# A minibinder against a resolvase HTH domain-containing protein

The target was a resolvase HTH domain-containing protein from Nonomuraea.

Target sequence: MSDQTGEPLTPQEIDAFLKRYAAGDPVGEIAADFDVSVTTIVRYANARKVRRPSGAARRSRSKTLTDEQMEELRAAYPDPNRKPAEIARALGIPVETLARIASNEGLRRPK

Starting binder sequence: MSKMTRDEFFDIAEDLIEEYPGDKDAALKAIEEIKADFENDDDDLKEALEEYIDIVYEELEDQ

A model of the two together, with the target as the first chain:
Amino acid sequence: MSDQTGEPLTPQEIDAFLKRYAAGDPVGEIAADFDVSVTTIVRYANARKVRRPSGAARRSRSKTLTDEQMEELRAAYPDPNRKPAEIARALGIPVETLARIASNEGLRRPK
Amino acid sequence: MSKMTRDEFFDIAEDLIEEYPGDKDAALKAIEEIKADFENDDDDLKEALEEYIDIVYEELEDQ
């Protein structure tokens, strides 16, 4: 993989930006500092199994709904008259968390 | 290349949303590029990620 000019990334550069990635630095800042795309950083991180500190917390937060809230989500999410943002607000969670929970539960928006 | 799991994709997508507050184009561009590089022949995964992105985009548009 190469930087903006097509020149190969050195092993030292890759090690450096993955160390910042693992430390939890904003990926956009890493990309700008090394003049590479966010996608390049994530591609290398995935290939080398480098994880960010935030991941476990995000997965834990996606499991916080009560059984009653899950029933509400299961009824509301497939309803074409309910907007995802309104459902998320009603449940007290960010909309991206709603979309993640729905995906993990096999729920789909109506076409 | 190792297959990224759905939860691994959501972890990085949520990080990007937090890193670009109020700049929906930057966050969505990065998320879409990762999806395109990550997704494969799994049609169910592809649909789930498209739906996730549509929902996130709709929320950012309302801000």
């Amino acid at each position: 993989m190469s930087d903006q000019t097509g020149e190969p990334l050195t092993p030292q550069e890759i090690d450096a930006f993955l160390k910042r990635y693992a430390a939890g630095d904003p990926v956009g800042e890493i990309a700008a500092d090394f003049d590479v795309s966010v996608t390049t950083i994530v591609r290398y991180a995935n290939a080398r199994k480098v994880r960010r500190p935030s991941g476990a917390a995000r997965r834990s937060r996606s499991k916080t709904l009560t059984d009653e809230q899950m029933e509400e989500l299961r009824a509301a999410y497939p309803d074409p008259n309910r907007k995802p943002a309104e459902i998320a607000r009603a449940l007290g969670i960010p909309v991206e968390t709603l979309a993640r929970i729905a995906s993990n539960e096999g729920l789909r928006r109506p076409k | 290349m190792s297959k990224m799991t759905r939860d691994e994709f959501f972890d990085i997508a949520e990080d990007l949303i937090e890193e670009y507050p109020g700049d929906k184009d930057a966050a969505l561009k990065a998320i879409e590029e990762i999806k395109a590089d990550f997704e494969n022949d799994d049609d169910d995964l592809k649909e789930a990620l498209e739906e996730y992105i549509d929902i996130v985009y709709e929320e950012l548009e309302d801000q």

All structures and binding outcomes described here were predicted by computation, and none was measured.

## Trial 1: S2->N, K3->N, D7->E, D37->S

In the starting binder, the first baseline, S2 hydrogen-bonded through its backbone to target N46, and K3 had no steady partner. D7 engaged target R59, R100 and N104, while D37 met target T39 and R43.

The modelled interface improved, and this variant became the baseline. Binder N3 took over the bond to target N46, E7 formed salt bridges with target R51 and R59, and the S37 backbone bonded to target R43. Glutamate's extra reach may have helped, although no substitution was tested alone.

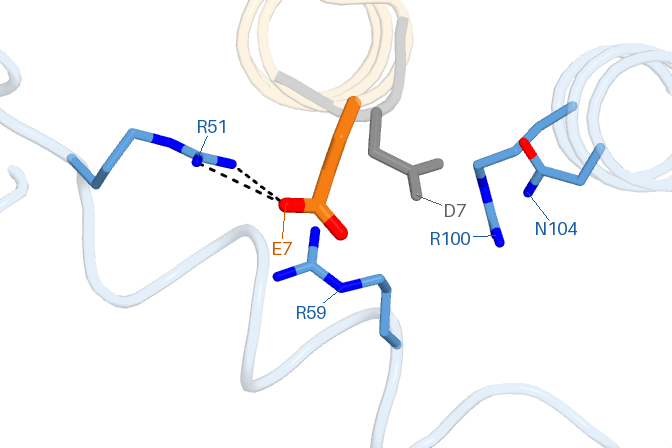
D7->E beside target R51, R59, R100 and N104, with the old side chain gray, the new one orange and target residues blue. The close-ups each come from a single predicted structure, whose polar contacts are dashed; the discussion ignores those that don't recur across predictions.

## Trial 2: E19->S, I55->V, E59->Y

E19, in binder helix 1, lay against target P26, bonded to the V27 backbone and paired with R52. In helix 3, I55 rested on target Y77, P84 and A99, and E59 on target V95, near the like-charged E96.

Predicted binding was far weaker, with no reliable placement of the binder. Shortening contact residues on both helices probably outweighed any relief of charge repulsion.

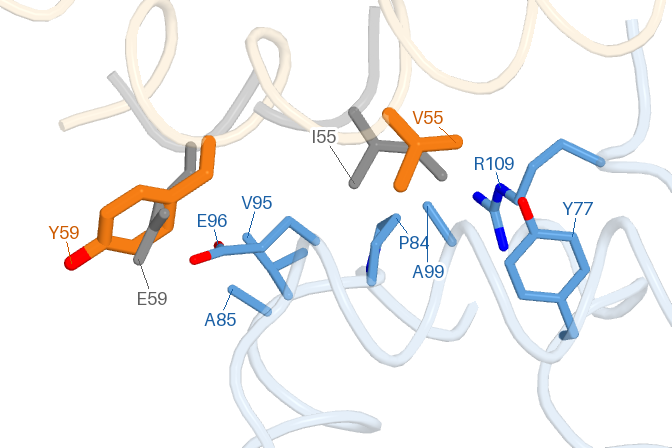
I55->V and E59->Y with target Y77, P84, V95 and E96.

## Trial 3: E19->S, E51->D

Binder E19 had linked target P26, V27 and R52. E51 lay along target R108 and hydrogen-bonded to target Y77 and the R109 backbone.

The modelled interaction got much weaker, and the bound arrangement was uncertain. Aspartate kept the charge at position 51 but may have fallen short of its partners, an effect inseparable here from losing E19.

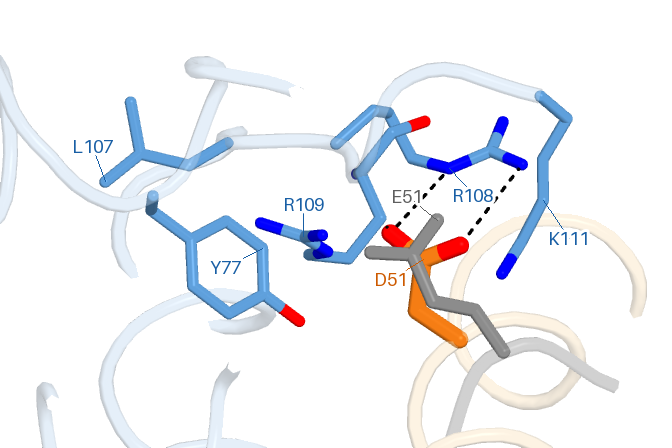
E51->D with target Y77, R108 and R109.

## Trial 4: F10->P, D15->E, E18->L, E19->R

Along helix 1, F10 leaned on target R100 and S103. Binder D15, E18 and E19 shared salt bridges to target R52 and R58.

The modelled interface deteriorated sharply, leaving no trustworthy contacts. Proline probably disturbed the helix, while leucine and arginine removed negative charge facing a basic surface.

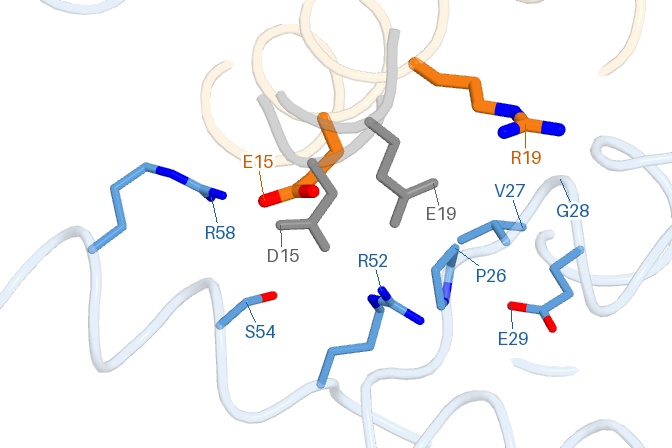
E19->R and D15->E, laid onto the baseline pose, with target V27, R52, S54 and R58.

## Trial 5: N2->S, R6->Q, E14->A, I55->V

Binder N2 and R6 only grazed the target. E14 paired with target R58 and R100, and I55 sat against target Y77, P84 and A99.

Predicted binding became much weaker, and no dependable complex emerged. Losing the E14 carboxylate or trimming I55 seemed likelier causes than the peripheral changes.

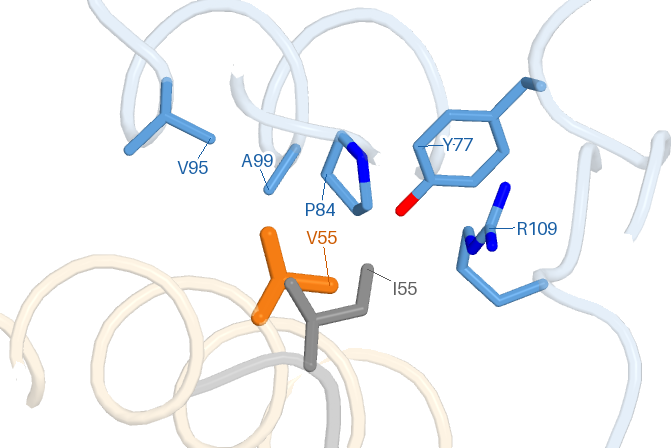
I55->V with target Y77, P84 and A99.

## Trial 6: F10->Q, E19->D

The binder's F10 ring had covered target R100 and S103, while E19 reached target P26, V27 and R52.

The modelled interaction got weaker. Q10 hydrogen-bonded to target R100, S103 and N104, and D19 bonded to the target backbone at V27 and G28 but lost R52. The new hydrogen bonds apparently did not repay the combined loss of aromatic packing and a salt bridge.

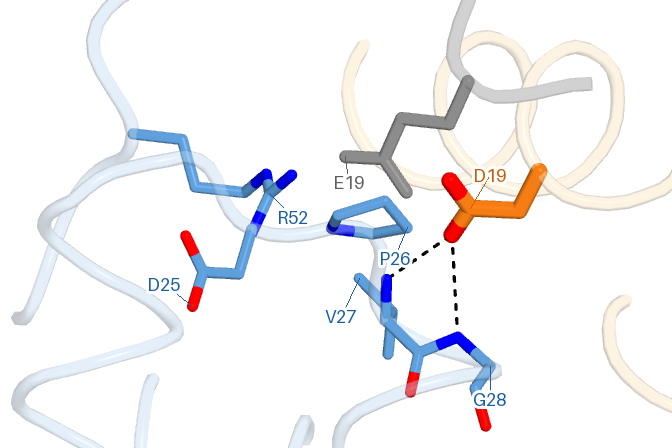
E19->D with target P26, V27, G28 and R52.

## Trial 7: R6->P, E8->A

Binder R6 brushed target S103 and N104. E8 hydrogen-bonded to target N46 and lay against R51.

Predicted binding was essentially unchanged, so the baseline stayed. P6 had no steady contact and A8 scarcely reached target N46, but binder N2 gained hydrogen bonds to target R43 and N46, perhaps compensating.

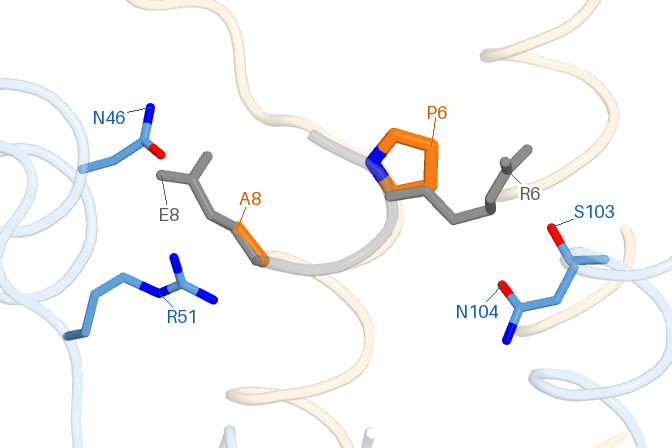
E8->A and R6->P with target N46, R51, S103 and N104.

## Trial 8: E7->S, E14->K, Y20->R

Binder E7 paired with target R51 and R59, and E14 with target R58 and R100. Y20 skimmed target G28.

The modelled interface deteriorated greatly, and the binder's position was unresolved. Removing two acids and adding two bases plausibly turned attraction to the target's arginines into repulsion.

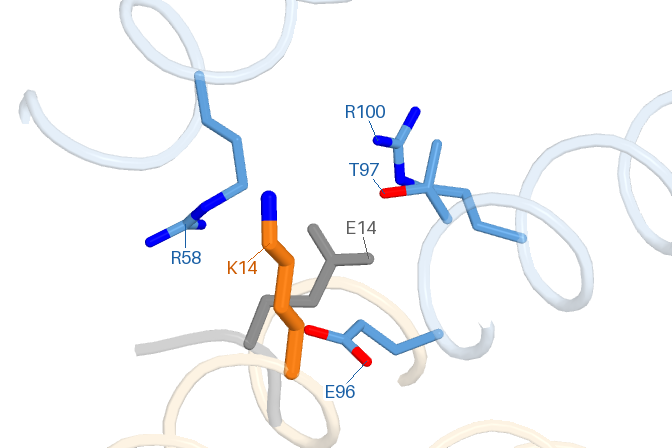
E14->K, laid onto the baseline pose, with target R58, E96 and R100.

## Trial 9: E18->R, I34->V, V56->M

Binder E18 formed a salt bridge with target R58. I34, in helix 2, contacted target V42, and V56 contacted target E96.

Predicted binding was much weaker. R18 found no steady partner, V34 only grazed target T39 and V42, and M56 still touched target E96. The charge reversal and looser hydrophobic packing were both plausible causes.

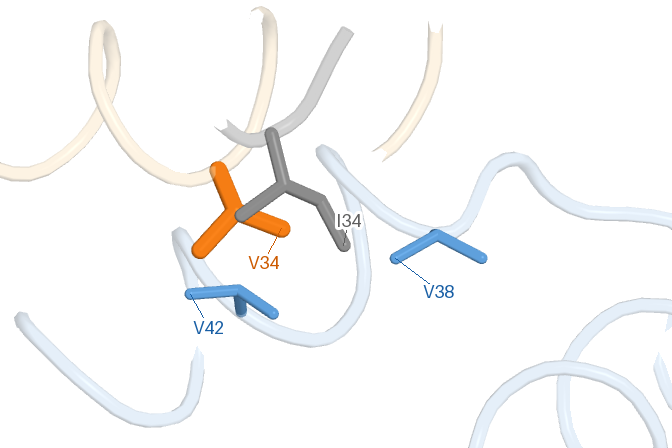
I34->V with target V38 and V42, the old binder laid onto the new pose.

## Trial 10: E19->K, I55->N, D62->A

Binder E19 held target V27 and R52, I55 covered target Y77, P84 and A99, and D62 lightly touched target K83.

The modelled interaction got far weaker, without a credible binding geometry. Lysine would have faced a like charge, and polar asparagine probably suited the hydrophobic patch poorly.

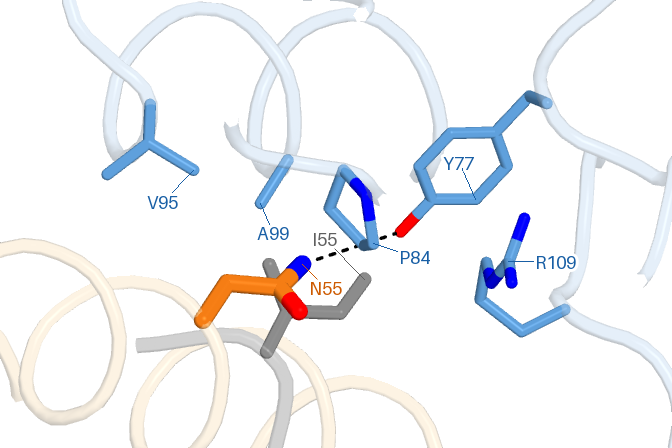
I55->N with target Y77, P84 and A99.

## Trial 11: M4->E, L16->E, E51->R, I55->A

Binder M4 brushed target V42 and N46, and L16 rested on target V38. E51 engaged target Y77, R108 and R109, and I55 shared that tyrosine.

A steep deterioration of the modelled interface followed, with contacts too uncertain to read. A charge beside valine, an arginine among arginines and lost bulk at position 55 could each have contributed.

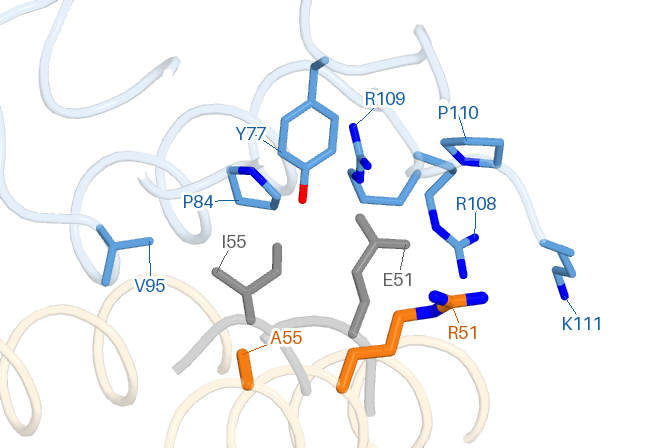
E51->R and I55->A, laid onto the baseline pose, with target Y77, P84, R108 and R109.

## Trial 12: G22->K, V56->M

G22 lay in a binder loop without lasting target contact, while V56 touched target E96.

Predicted binding was stronger, and both substitutions entered the baseline. M56 reached target V95 as well as E96, whereas K22 stayed out of contact. The longer nonpolar side chain offered the simplest explanation, though lysine could have acted indirectly. This also suggested that methionine had not caused the loss in trial 9.

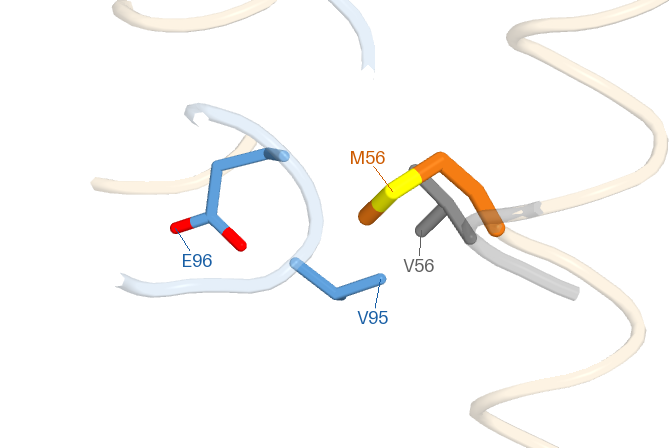
V56->M with target V95 and E96.

## Trial 13: E33->G, E51->V, D62->G

Binder E33 and D62 made marginal contact with target T39 and K83, respectively. E51 hydrogen-bonded to target Y77 and R109 and now also paired with R108.

The modelled interface deteriorated. V51 retained only packing against target R109, G33 stayed marginal and G62 lost contact. Losing the E51 polar network was the likely cost, although the glycines may also have loosened their helices.

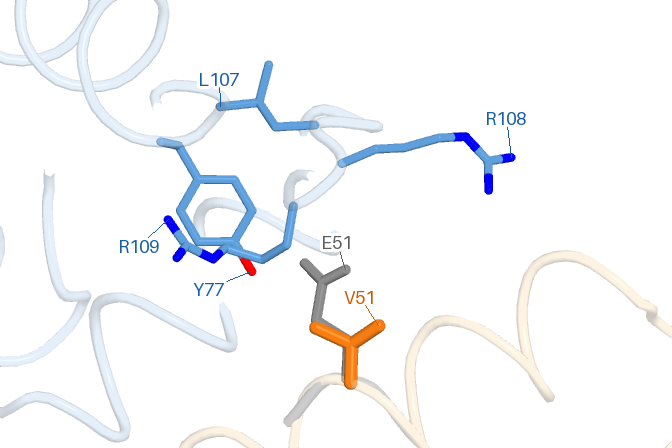
E51->V with target Y77, R108 and R109.

## Trial 14: E33->P, I34->Y, S37->T, I55->V

Binder E33, I34 and S37 met target T39, V42 and R43, respectively, while I55 lay on target Y77 and P84.

The modelled interaction became much weaker, and the binder could not be placed with confidence. Proline may have distorted helix 2, and tyrosine may have crowded its contact surface. The share owed to I55->V remained unknown.

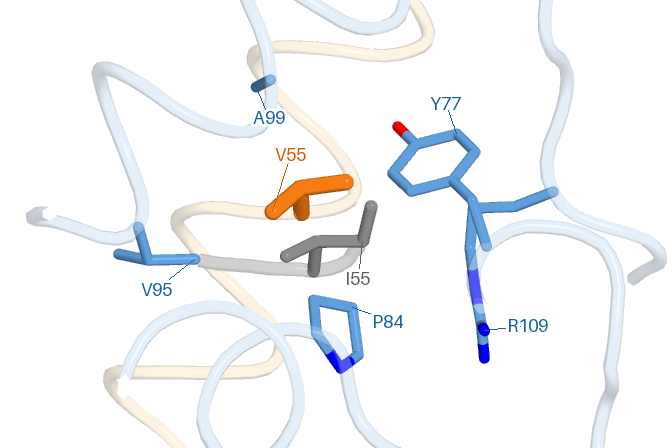
I55->V with target Y77, P84 and V95.

## Trial 15: E7->R, L16->Y, E18->H

Binder E7 and E18 supplied salt bridges to target R51, R59 and R58, and L16 fitted against target V38.

Predicted binding was far weaker, with no well-defined complex. Helix 1 probably lost charge complementarity, and tyrosine may have been too bulky for the leucine's place.

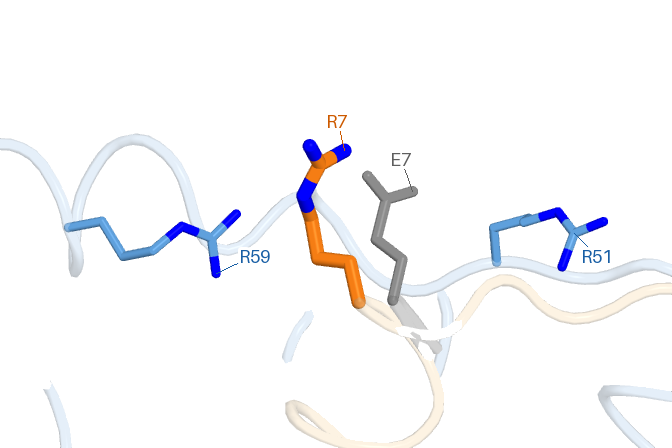
E7->R with target R51 and R59.

## Trial 16: I12->F, E19->R, E33->R

Binder I12 contacted target V42, E19 engaged target P26, V27 and R52, and E33 skimmed target T39.

The modelled interface deteriorated severely, leaving the binding mode in doubt. Two added arginines probably opposed the target's positive charge, and phenylalanine may have fitted poorly.

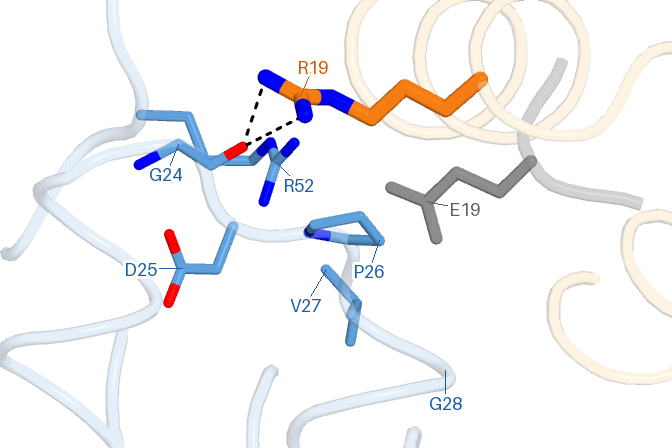
E19->R with target P26, V27 and R52.

## Trial 17: M1->S, E19->S

The binder's terminal M1 only brushed target N46, whereas E19 bonded to the target's V27 backbone and R52.

The modelled interaction got weaker. S1 had no steady contact, and S19 merely grazed target P26 and G28. Because M1 was peripheral, this was the clearest suggestion that E19 mattered. The larger losses in trials 2 and 3, on an earlier baseline, probably also reflected their helix 3 substitutions.

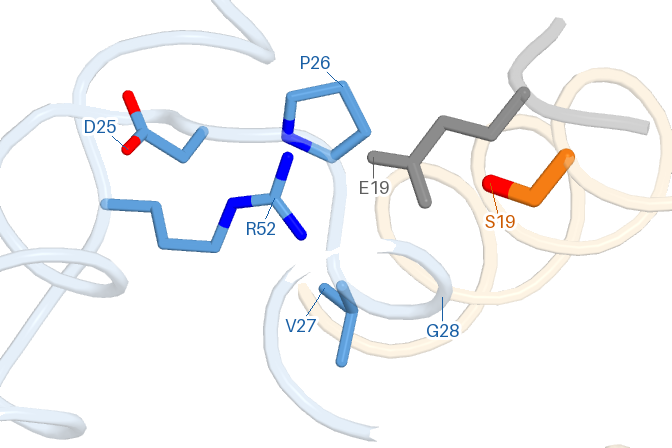
E19->S with target P26, V27, G28 and R52.

## Trial 18: E8->D, E47->A, Y52->F

Binder E8 contacted target N46 and R51, E47 paired with target R108, and Y52 lay against target E96 and A99.

The modelled interface improved, making this the baseline. D8 formed a salt bridge with target R51, F52 kept the ring's contacts, and A47 hardly touched target R108. Elsewhere, binder D11 gained a salt bridge to target R100, while binder E7 and E14 lost theirs to target R59 and R58. These mixed changes did not clearly explain the gain.

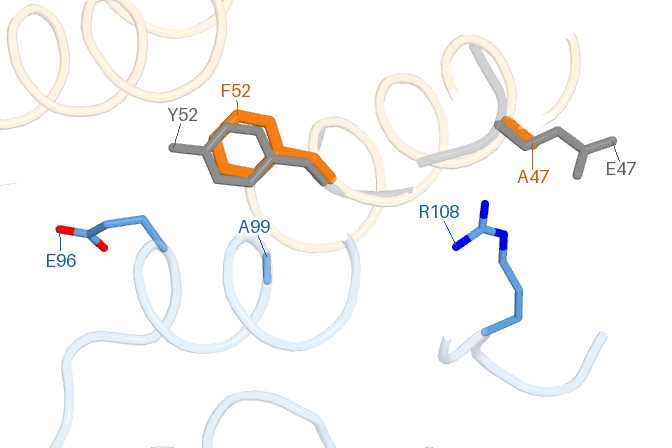
Y52->F and E47->A with target E96, A99 and R108.

## Trial 19: N3->D, D8->L, Y20->W, I34->F

The binder's N3 backbone bonded to target N46, and D8 paired with target R51. Y20 grazed target G28 and V38, and I34 rested on target V42.

Predicted binding was much weaker. D3 and W20 lacked steady contacts, L8 lay against target N46, and F34 still met target V42. Target R51 lost its salt bridges to binder positions 7 and 8, which may have contributed, as may the extra bulk at position 34.

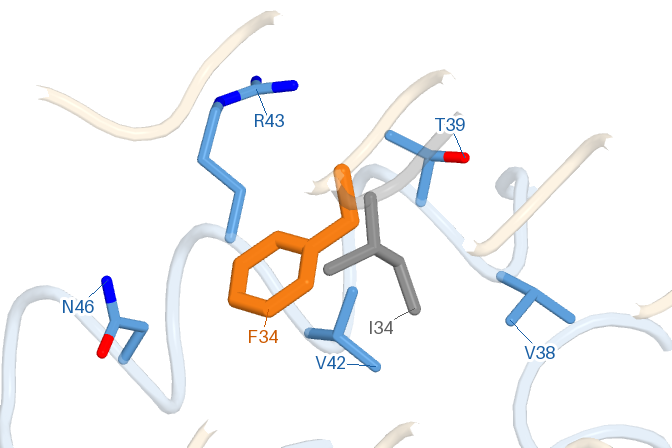
I34->F with target V38, T39, V42 and R43.

## The final design

The best design came from trial 18 and also carried the substitutions of trials 1 and 12. Its predicted binding was far stronger than that of the starting binder, and its interface was modelled with confidence.

Final binder sequence: MNNMTREDFFDIAEDLIEEYPKDKDAALKAIEEIKASFENDDDDLKAALEEFIDIMYEELEDQ

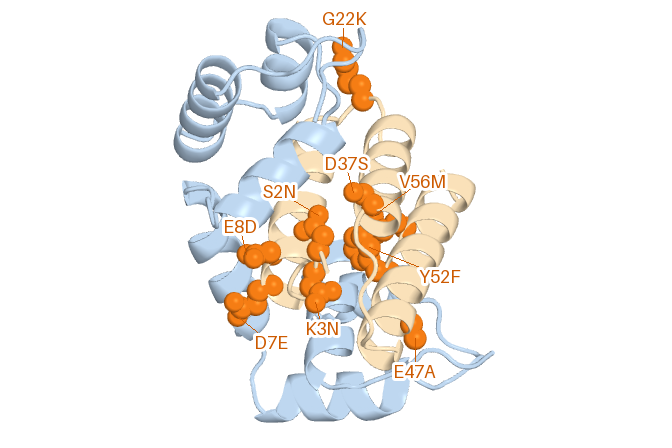
The final complex, with the target pale blue, the binder pale orange and side chains that differ from the start as orange spheres.

## What the predictions favored

The predictions favored an acidic helix 1, with binder E7, D8, D11, E14, D15, E18 and E19 facing target R51, R52, R58, R59 and R100. Reach appeared to matter alongside charge: glutamate at position 19 spanned the target's V27 backbone and R52, which aspartate and serine did not. On helix 3, E51 similarly linked target Y77 and the R109 backbone.

Nonpolar side chains completed the modelled interface. Binder I12, L16 and I34 covered target V38 and V42, the F10 and F52 rings lay around target A99, I55 met target Y77 and P84, and M56 reached target V95.

Designs fared worse when they put basic residues in place of interface acids, shortened E19, E51 or I55, introduced aromatics at positions 12, 16 or 34, or placed proline at 10 or 33. Binder positions 6, 8 and 47 were more forgiving. Since every trial combined substitutions, these preferences remained inferences about predicted binding.